Target, an IrrE N-terminal-like domain-containing protein from Actinomycetes: MWDPQRTADEYGVPVHVVRLPDGLAGCTDGAQVWVDDRLTHTERRCTLAHELVHVWAGHTGHQSPKVEAWVRRTTTRLLLRGHDVERVLRTEPTLWDAAERLGVTVPVLTDHLHTTQGAHLSRVK

Starting design, a 76-residue minibinder: NAYERLMEKLLRIAERRGDPEAYEYLVKRYRSSGGDSEEIIDIMADLMERFNVSFRELRPVLRMLYRAEFEALEED

Backbone model:
């Protein structure tokens, strides 16, 4: 299972846990990452993964909605790489319980389900 | 085509590392693939987890994949 914090350490990407504006879980300038200090452990893991994909792709500023959708798809695939997602969904009583067991947030799990049901996500706002 | 170029870069990474198991894995994936560029993300994840390839080594491949998806957004 991919560990985004280990990757950040390996690349020398500083990760700052700070209070961010309401509605902003994380951001990056392409060299370092800021994550909101109110995030749970799982939320931080998923947020850091998302920002690292931006760093990896060479993004330094604002990206279009289409590029952000691509980043989400890429992040989701990296976080859920493995064949047990379907089994977890069949054995857990709720989507929340399944996401918790998988170590991801519900939005990440939901994005995975849309990707596996269709080869191509259309629009992401 | 973009998928072929992406796979060629991945094969070159395995060659530079001197990793015949990673090379054989990539050849197998290339032969069995339908040419879907999104499989490249899965392959990169496998290379990191199973073959200890770093994010730094894979960065050029991800950037090429990004450019193939968003040509109009990238001129460099």
């Amino acid at each position: 299972m991919w560990d985004p914090q280990r990757t950040a350490d390996e690349y020398g990407v500083p990760v700052h846990v700070v209070r961010l504006p309401d509605g902003l879980a994380g951001c990056t300038d392409g060299a370092q990452v800021w994550v909101d200090d109110r995030l749970t452990h799982t939320e931080r893991r998923c947020t850091l993964a998302h920002e690292l994909v931006h760093v990896w792709a060479g993004h330094t500023g604002h990206q279009s909605p289409k590029v952000e959708a691509w980043v989400r798809r890429t992040t989701t695939r990296l976080l859920l790489r493995g064949h047990d997602v379907e089994r977890v969904l069949r054995t857990e009583p709720t989507l929340w319980d399944a996401a918790e067991r998988l170590g991801v947030t519900v939005p990440v799990l939901t994005d995975h389900l849309h990707t596996t049901q269709g080869a191509h996500l259309s629009r992401v706002k | 085509n973009a998928y072929e170029r992406l796979m060629e870069k991945l094969l070159r990474i395995a060659e530079r590392r001197g990793d015949p198991e990673a090379y054989e894995y990539l050849v197998k994936r290339y032969r069995s693939s339908g040419g879907d560029s999104e499989e490249i993300i899965d392959i990169m994840a496998d290379l990191m987890e199973r073959f200890n390839v770093s994010f730094r080594e894979l960065r050029p491949v991800l950037r090429m994949l990004y450019r193939a998806e968003f040509e109009a957004l990238e001129e460099d």

The site on the target is mostly helical. It includes Tyr11, a stretch from Leu52 to Ala57 that runs into a loop at Gly58 and His59, and a helical face carrying Lys66, Val67, Trp70, Arg73, Thr74, Arg77 and Leu78. The N-terminal Met1 and Trp2 and the loop residue Arg81 also belong to it.

All structures and binding effects here are computed, not measured. Each design is made from the best one so far, called the reference, and compared with it. The first reference is the starting design, which the model cannot place on the target with confidence.

Against the reference, the Phe55Tyr design loses on predicted affinity. The substitution adds a hydroxyl to an aromatic ring in the binder's fourth helix. Neither version has a reliable pose, so contacts cannot explain the loss.

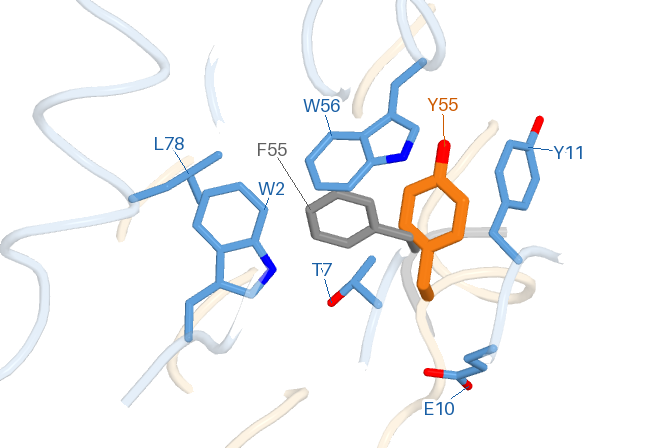
Phe55Tyr near target Tyr11 and Trp56, with the old side chain in gray, the new one in orange and target residues in blue. In every panel, a dashed line is a polar contact in that particular model; the text follows the consensus of the predictions, so the two can differ.

For Ile41Tyr + Phe55Tyr, we'd expect binding to be weaker than the reference's. The added substitution puts a larger, more polar side chain in the binder's third helix. The placement is still uncertain, and the effect of binder Tyr41 alone is unknown. The starting design remains the reference.

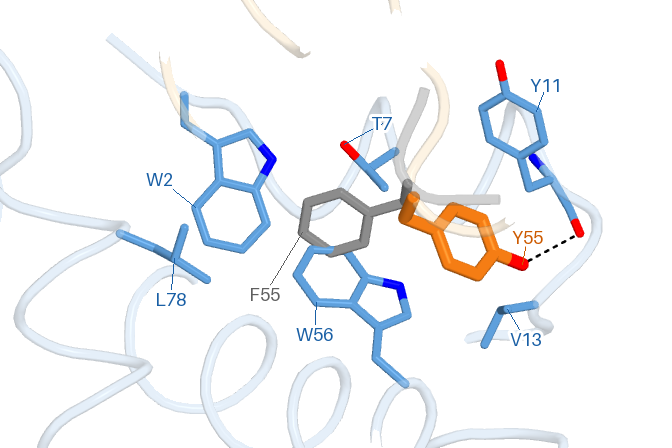
Phe55Tyr in the double substitution, with target Trp2, Tyr11, Trp56 and Leu78.

Ala45Gly is predicted to make the binder hold the target better. A defined pose now appears, in which the backbone of binder Gly45, in the third helix, hydrogen bonds to target Arg81. Glycine usually costs a helix some stability, but removing the methyl group plausibly lets the arginine reach the backbone. This design becomes the reference.

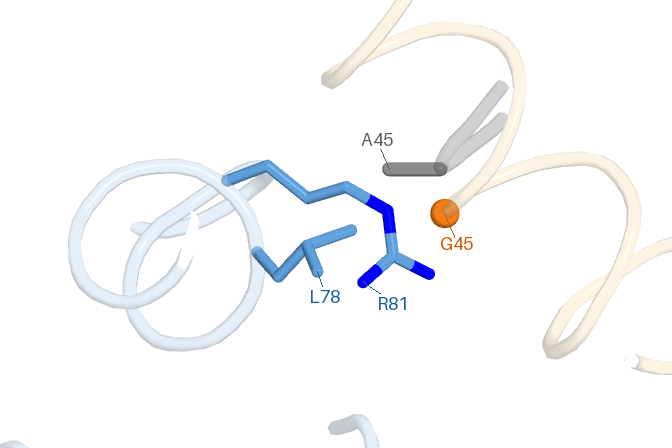
Ala45Gly beside target Leu78 and Arg81.

In the Leu62Gln + Leu65Phe design, modelled recognition of the target is much poorer than in the reference. Both leucines sit in the binder's fourth helix, Leu62 against target Trp56 and Trp70, and Leu65 against Trp70. With the substitutions, the pose becomes uncertain again. A polar amide may suit the tryptophan surface poorly, or the phenyl ring may crowd it; this design cannot separate the two.

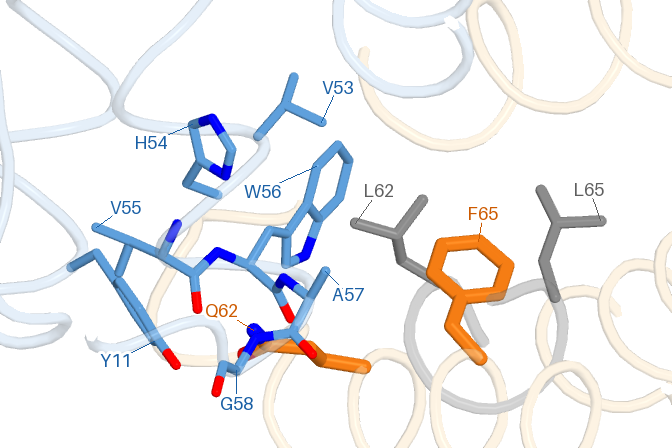
Leu62Gln + Leu65Phe laid onto the earlier design's pose, near target Val55, Trp56 and Ala57.

Against the reference, Tyr66Phe + Phe70Met wins on predicted affinity. Further along the fourth helix, binder Phe66 keeps the tyrosine's packing on target His59, Val67 and Trp70, but gives up the hydrogen bond to His59 and the contact with Ala57. Binder Met70 touches only target Trp70, whereas the phenylalanine also reached Lys66 and Val67.

New packing appears elsewhere: binder Asp42 on target Arg81, binder Leu58 on target Trp56, and binder Leu62 on target Ala57. The smaller side chains may let the helices settle more closely. Both substitutions carry forward.

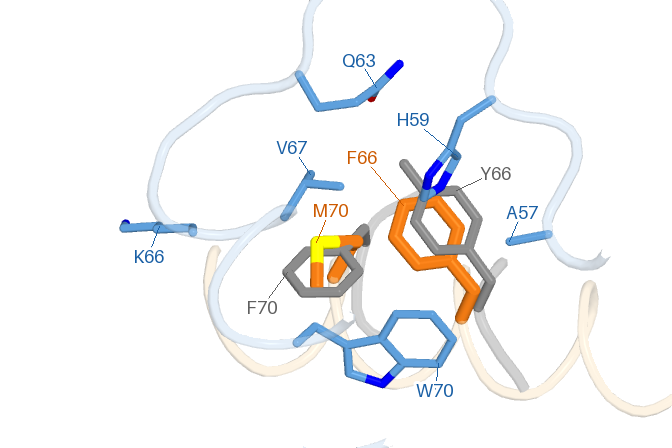
Tyr66Phe + Phe70Met with target His59, Lys66, Val67 and Trp70.

For Glu21Ala + Glu38Ser, binding is expected to be weaker than the reference's. Binder position 21, in the second helix, has no lasting contact with the target either way. Binder Glu38, in the third, packs on target Arg77 and forms a salt bridge with it, while serine offers only a backbone hydrogen bond. Losing the charge pair is the likelier cause, though an effect of Ala21 on the fold cannot be excluded.

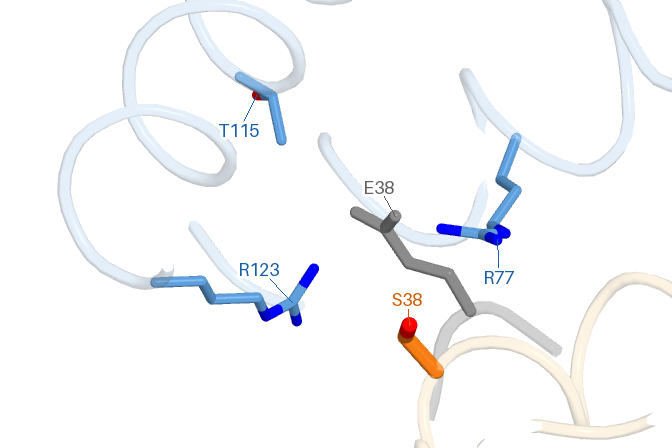
Glu38Ser beside target Arg77.

Arg56Gly + Leu62Met makes the binder bind better in the model. In the fourth helix, binder Arg56 rested on target Tyr11, which the glycine only grazes. Binder Met62 meets the same target residues as the leucine: Trp56, Ala57 and Trp70. Nearby, binder Arg59 gains a hydrogen bond to the backbone of target Val55, and binder Phe66 reaches target Ala57. The pair joins the reference, although this comparison does not say which substitution helps.

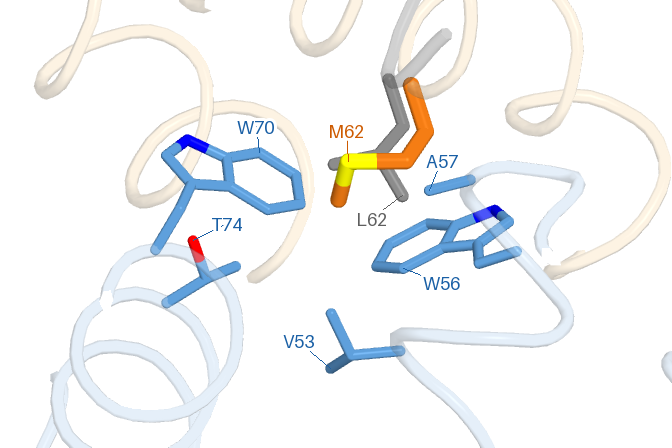
Leu62Met among target Trp56, Ala57 and Trp70.

With Met62Leu, predicted recognition of the target is poorer than in the reference. This reversal keeps binder Gly56, so it isolates position 62 and shows a preference for methionine. The position's partners are unchanged. Elsewhere, binder Arg59 gains a hydrogen bond to the backbone of target Trp56, and binder Phe55 loses its packing on target Leu52. An unbranched, flexible chain probably fits between the target's tryptophans more easily than a branched one. Met62 stays.

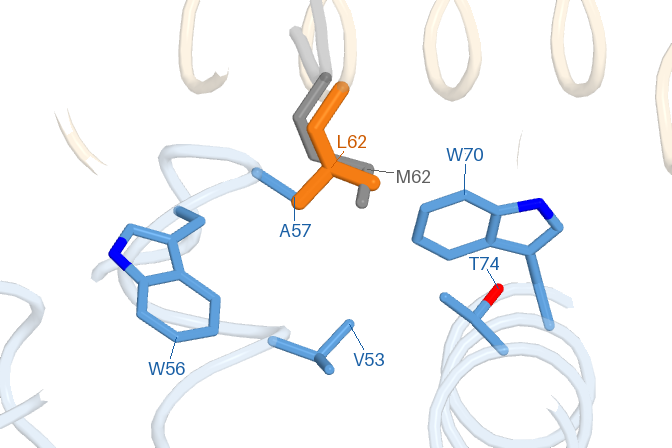
Met62Leu with target Trp56, Ala57 and Trp70.

Against the reference, Glu38Pro + Gly56Ala + Phe66Ser loses heavily on predicted affinity. Binder Pro38 keeps the packing and backbone hydrogen bond to target Arg77, but cannot form the glutamate's salt bridges to Arg73 and Arg77. Binder Ser66 hydrogen bonds to target His59 and still touches Trp70, yet no longer packs on Ala57, His59 or Val67. Binder Ala56 and Arg59 gain packing on target Tyr11, and binder Met70 on target Val67. These gains apparently cannot offset losing a charge and an aromatic ring together.

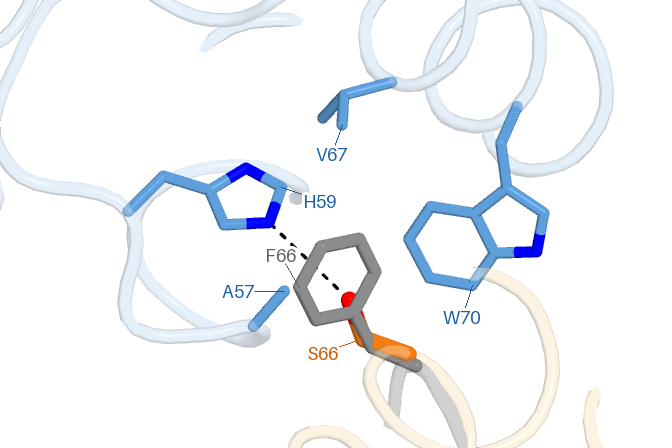
Phe66Ser with target Ala57, His59, Val67 and Trp70.

For Gly56Val + Arg63Trp + Glu69Asp, all in the fourth helix, we'd expect weaker binding than the reference's. Binder Val56 packs on target Tyr11, and binder Asp69 adds a hydrogen bond to target Trp70. Binder Trp63, however, only brushes target Trp56 and Ala57, where the arginine lay against Ala57.

Binder Met62 gains target Thr74, but binder Phe55 loses target Leu52. Target Arg77 also loses the backbone hydrogen bond from binder Glu38 and the packing from binder Asp42. The local gains may come at the cost of how the third helix sits.

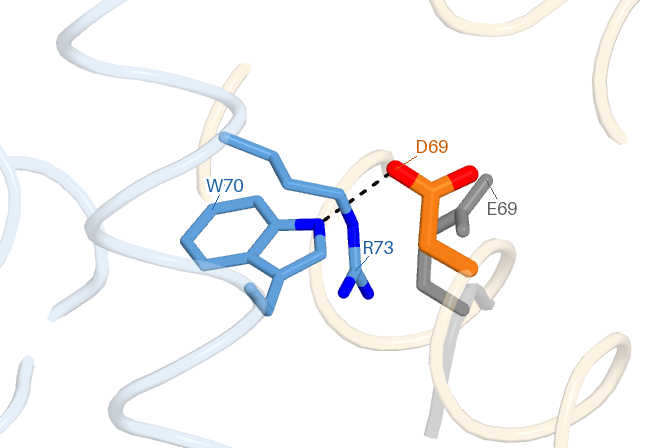
Glu69Asp near target Trp70 and Arg73.

Glu38Pro + Phe66His is predicted to make the binder hold the target less well. Binder Pro38 retains only packing on target Arg77. Binder His66 keeps all of the phenylalanine's partners and adds a hydrogen bond to target His59. Binder Met70 gains target Val67, while binder Met62 loses target Ala57 and binder Leu65 loses target Trp70. The missing salt bridges at position 38 again offer an explanation, though the more polar ring may contribute.

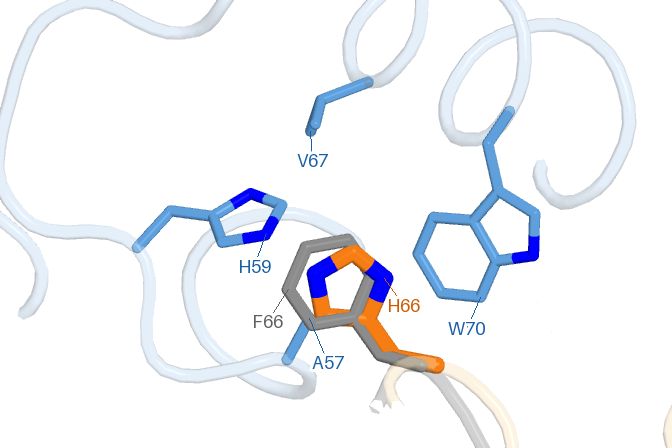
Phe66His with target Ala57, His59, Val67 and Trp70.

In the Asp46Glu + Gly56Val + Leu58Phe design, computed recognition of the target falls far below the reference's. Binder Glu46, in the third helix, preserves the salt bridge to target Arg81, and binder Val56 scarcely touches target Tyr11, much like the glycine. The clearer change is at binder position 58, where leucine packed on target Trp56 and phenylalanine finds no stable partner. Binder Arg59 also loses its hydrogen bond to the target's Val55 backbone. The ring may not fit here, but its effect is not isolated.

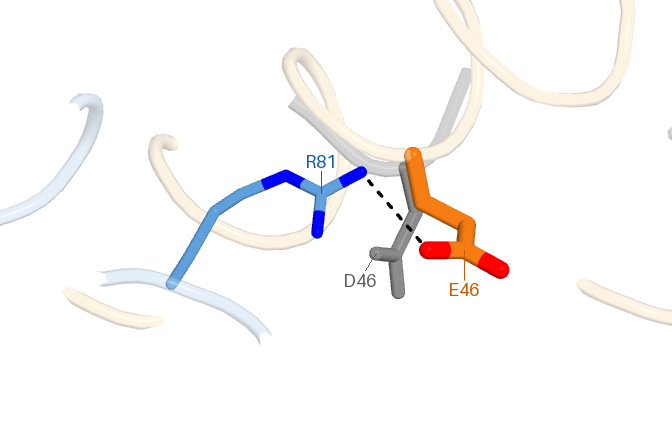
Asp46Glu beside target Arg81.

Against the reference, Arg59Leu + Arg63Val + Phe66Ala loses by a wide margin on predicted affinity. Binder Leu59 still packs on target Trp56 but cannot make the arginine's hydrogen bonds to Tyr11 and the Val55 backbone. Binder Val63 loses target Ala57 and only skims Trp56. Binder Ala66 keeps target Ala57 and Trp70 but loses His59 and Val67.

The pose shifts, and binder Asp42, Met48 and Glu49 come away from target Arg77, Trp56 and Met1 respectively. Shortening these fourth-helix side chains together seems to unseat the third helix as well.

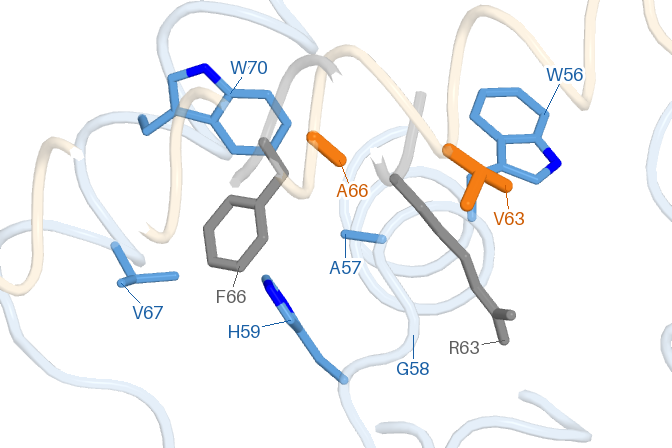
Phe66Ala + Arg63Val with target Trp56, Ala57, His59, Val67 and Trp70.

For Met62Trp + Arg63Gln, expected binding is much weaker than the reference's. Binder Trp62 keeps target Trp56 but trades Ala57 and Trp70 for Thr74 and Leu78. Binder Gln63 makes only glancing contact with target Trp56, Ala57 and Gly58. Binder Phe55 loses its packing on target Leu52 and its backbone hydrogen bond to target Trp56, and binder Glu49 loses target Met1. The indole is probably too large for the space the methionine fills.

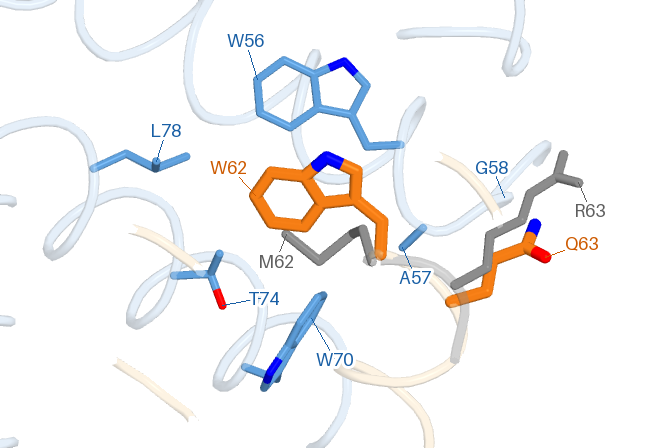
Met62Trp + Arg63Gln with target Trp56, Ala57, Trp70, Thr74 and Leu78.

Glu4Asp + Arg59Lys + Glu69Thr improves the binder's predicted hold on the target. Binder position 4, in the first helix, has no steady target contact before or after. Binder Lys59 keeps the packing on target Trp56 without the arginine's hydrogen bonds, and binder Thr69 packs on target Trp70 as the glutamate did. The only gain is binder Arg63 reaching target Gly58, so the contacts do little to explain the result. All three substitutions enter the reference.

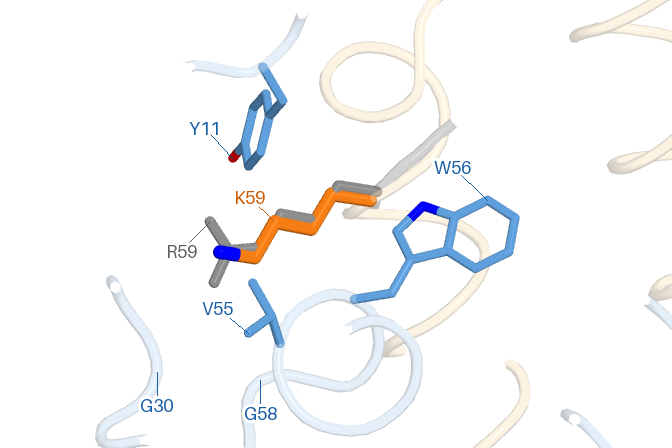
Arg59Lys near target Tyr11, Val55 and Trp56.

In the Arg63Ile + Leu73Glu + Glu74Asp design, predicted recognition of the target is improved over the reference. Binder Ile63 keeps the packing on target Ala57 and Gly58. Near the end of the fourth helix, binder Glu73 still packs on target Lys66 and adds a salt bridge to target Arg73. Binder Asp74 pairs with target Lys66, where the glutamate had no lasting contact, and binder Met70 now packs on that lysine too. Matching acids to this basic patch is a plausible source of the gain. All three substitutions are kept.

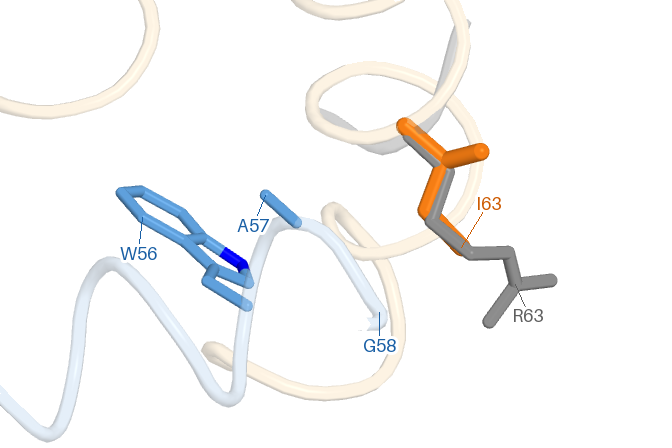
Arg63Ile beside target Trp56, Ala57 and Gly58.

That design is the best overall, with a confidently modelled interface and far better predicted binding than the start: NAYDRLMEKLLRIAERRGDPEAYEYLVKRYRSSGGDSEEIIDIMGDLMERFNVSFGELKPVMIMLFRATMEAEDED

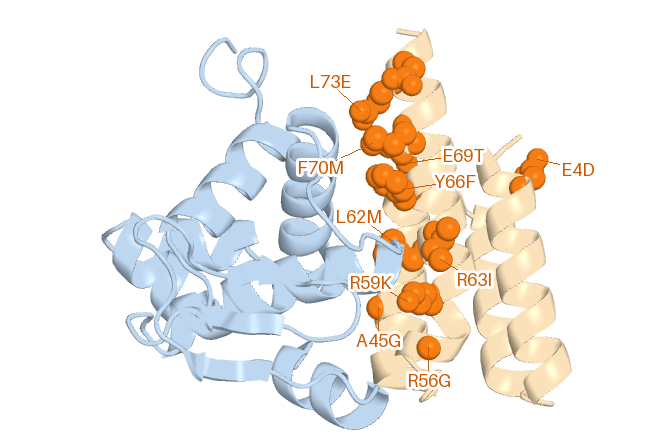
The whole final complex, with the target in pale blue, the binder in pale orange and side chains that differ from the start as orange spheres.

The predictions favor a binder that covers target Trp56 and Trp70 with nonpolar side chains and meets the surrounding basic residues with acids. On the binder's fourth helix, Phe55 packs on target Thr7, Tyr11, Leu52 and Trp56, Leu58 rests on target Trp56, and Met62 spans both tryptophans. Binder Phe66 covers target Ala57, His59, Val67 and Trp70. Lys59 adds packing and, in the final model, a hydrogen bond to the target's Val55 backbone, while Ile63, Thr69 and Met70 extend the contact surface. On the third helix, binder Ile41 lies against target Thr74, Arg77 and Leu78, and binder Met44 and Met48 against target Trp56.

Around this core, the favored acids are binder Glu38 and Asp42 for target Arg77, binder Asp46 and Glu49 for target Arg81, and binder Glu73 and Asp74 for target Arg73 and Lys66. Single substitutions directly support glycine over alanine at binder position 45, methionine over leucine at 62 and, without a pose to explain it, phenylalanine over tyrosine at 55.

The other cautions come from combined substitutions and are less certain. The predictions disfavor removing the acid at binder position 38, placing a polar or very bulky residue at 62, putting a ring at 58, or using a small side chain at 66. Extra packing on target Tyr11 from position 56, or a hydrogen bond to target His59 from position 66, does not rescue the designs that gain it.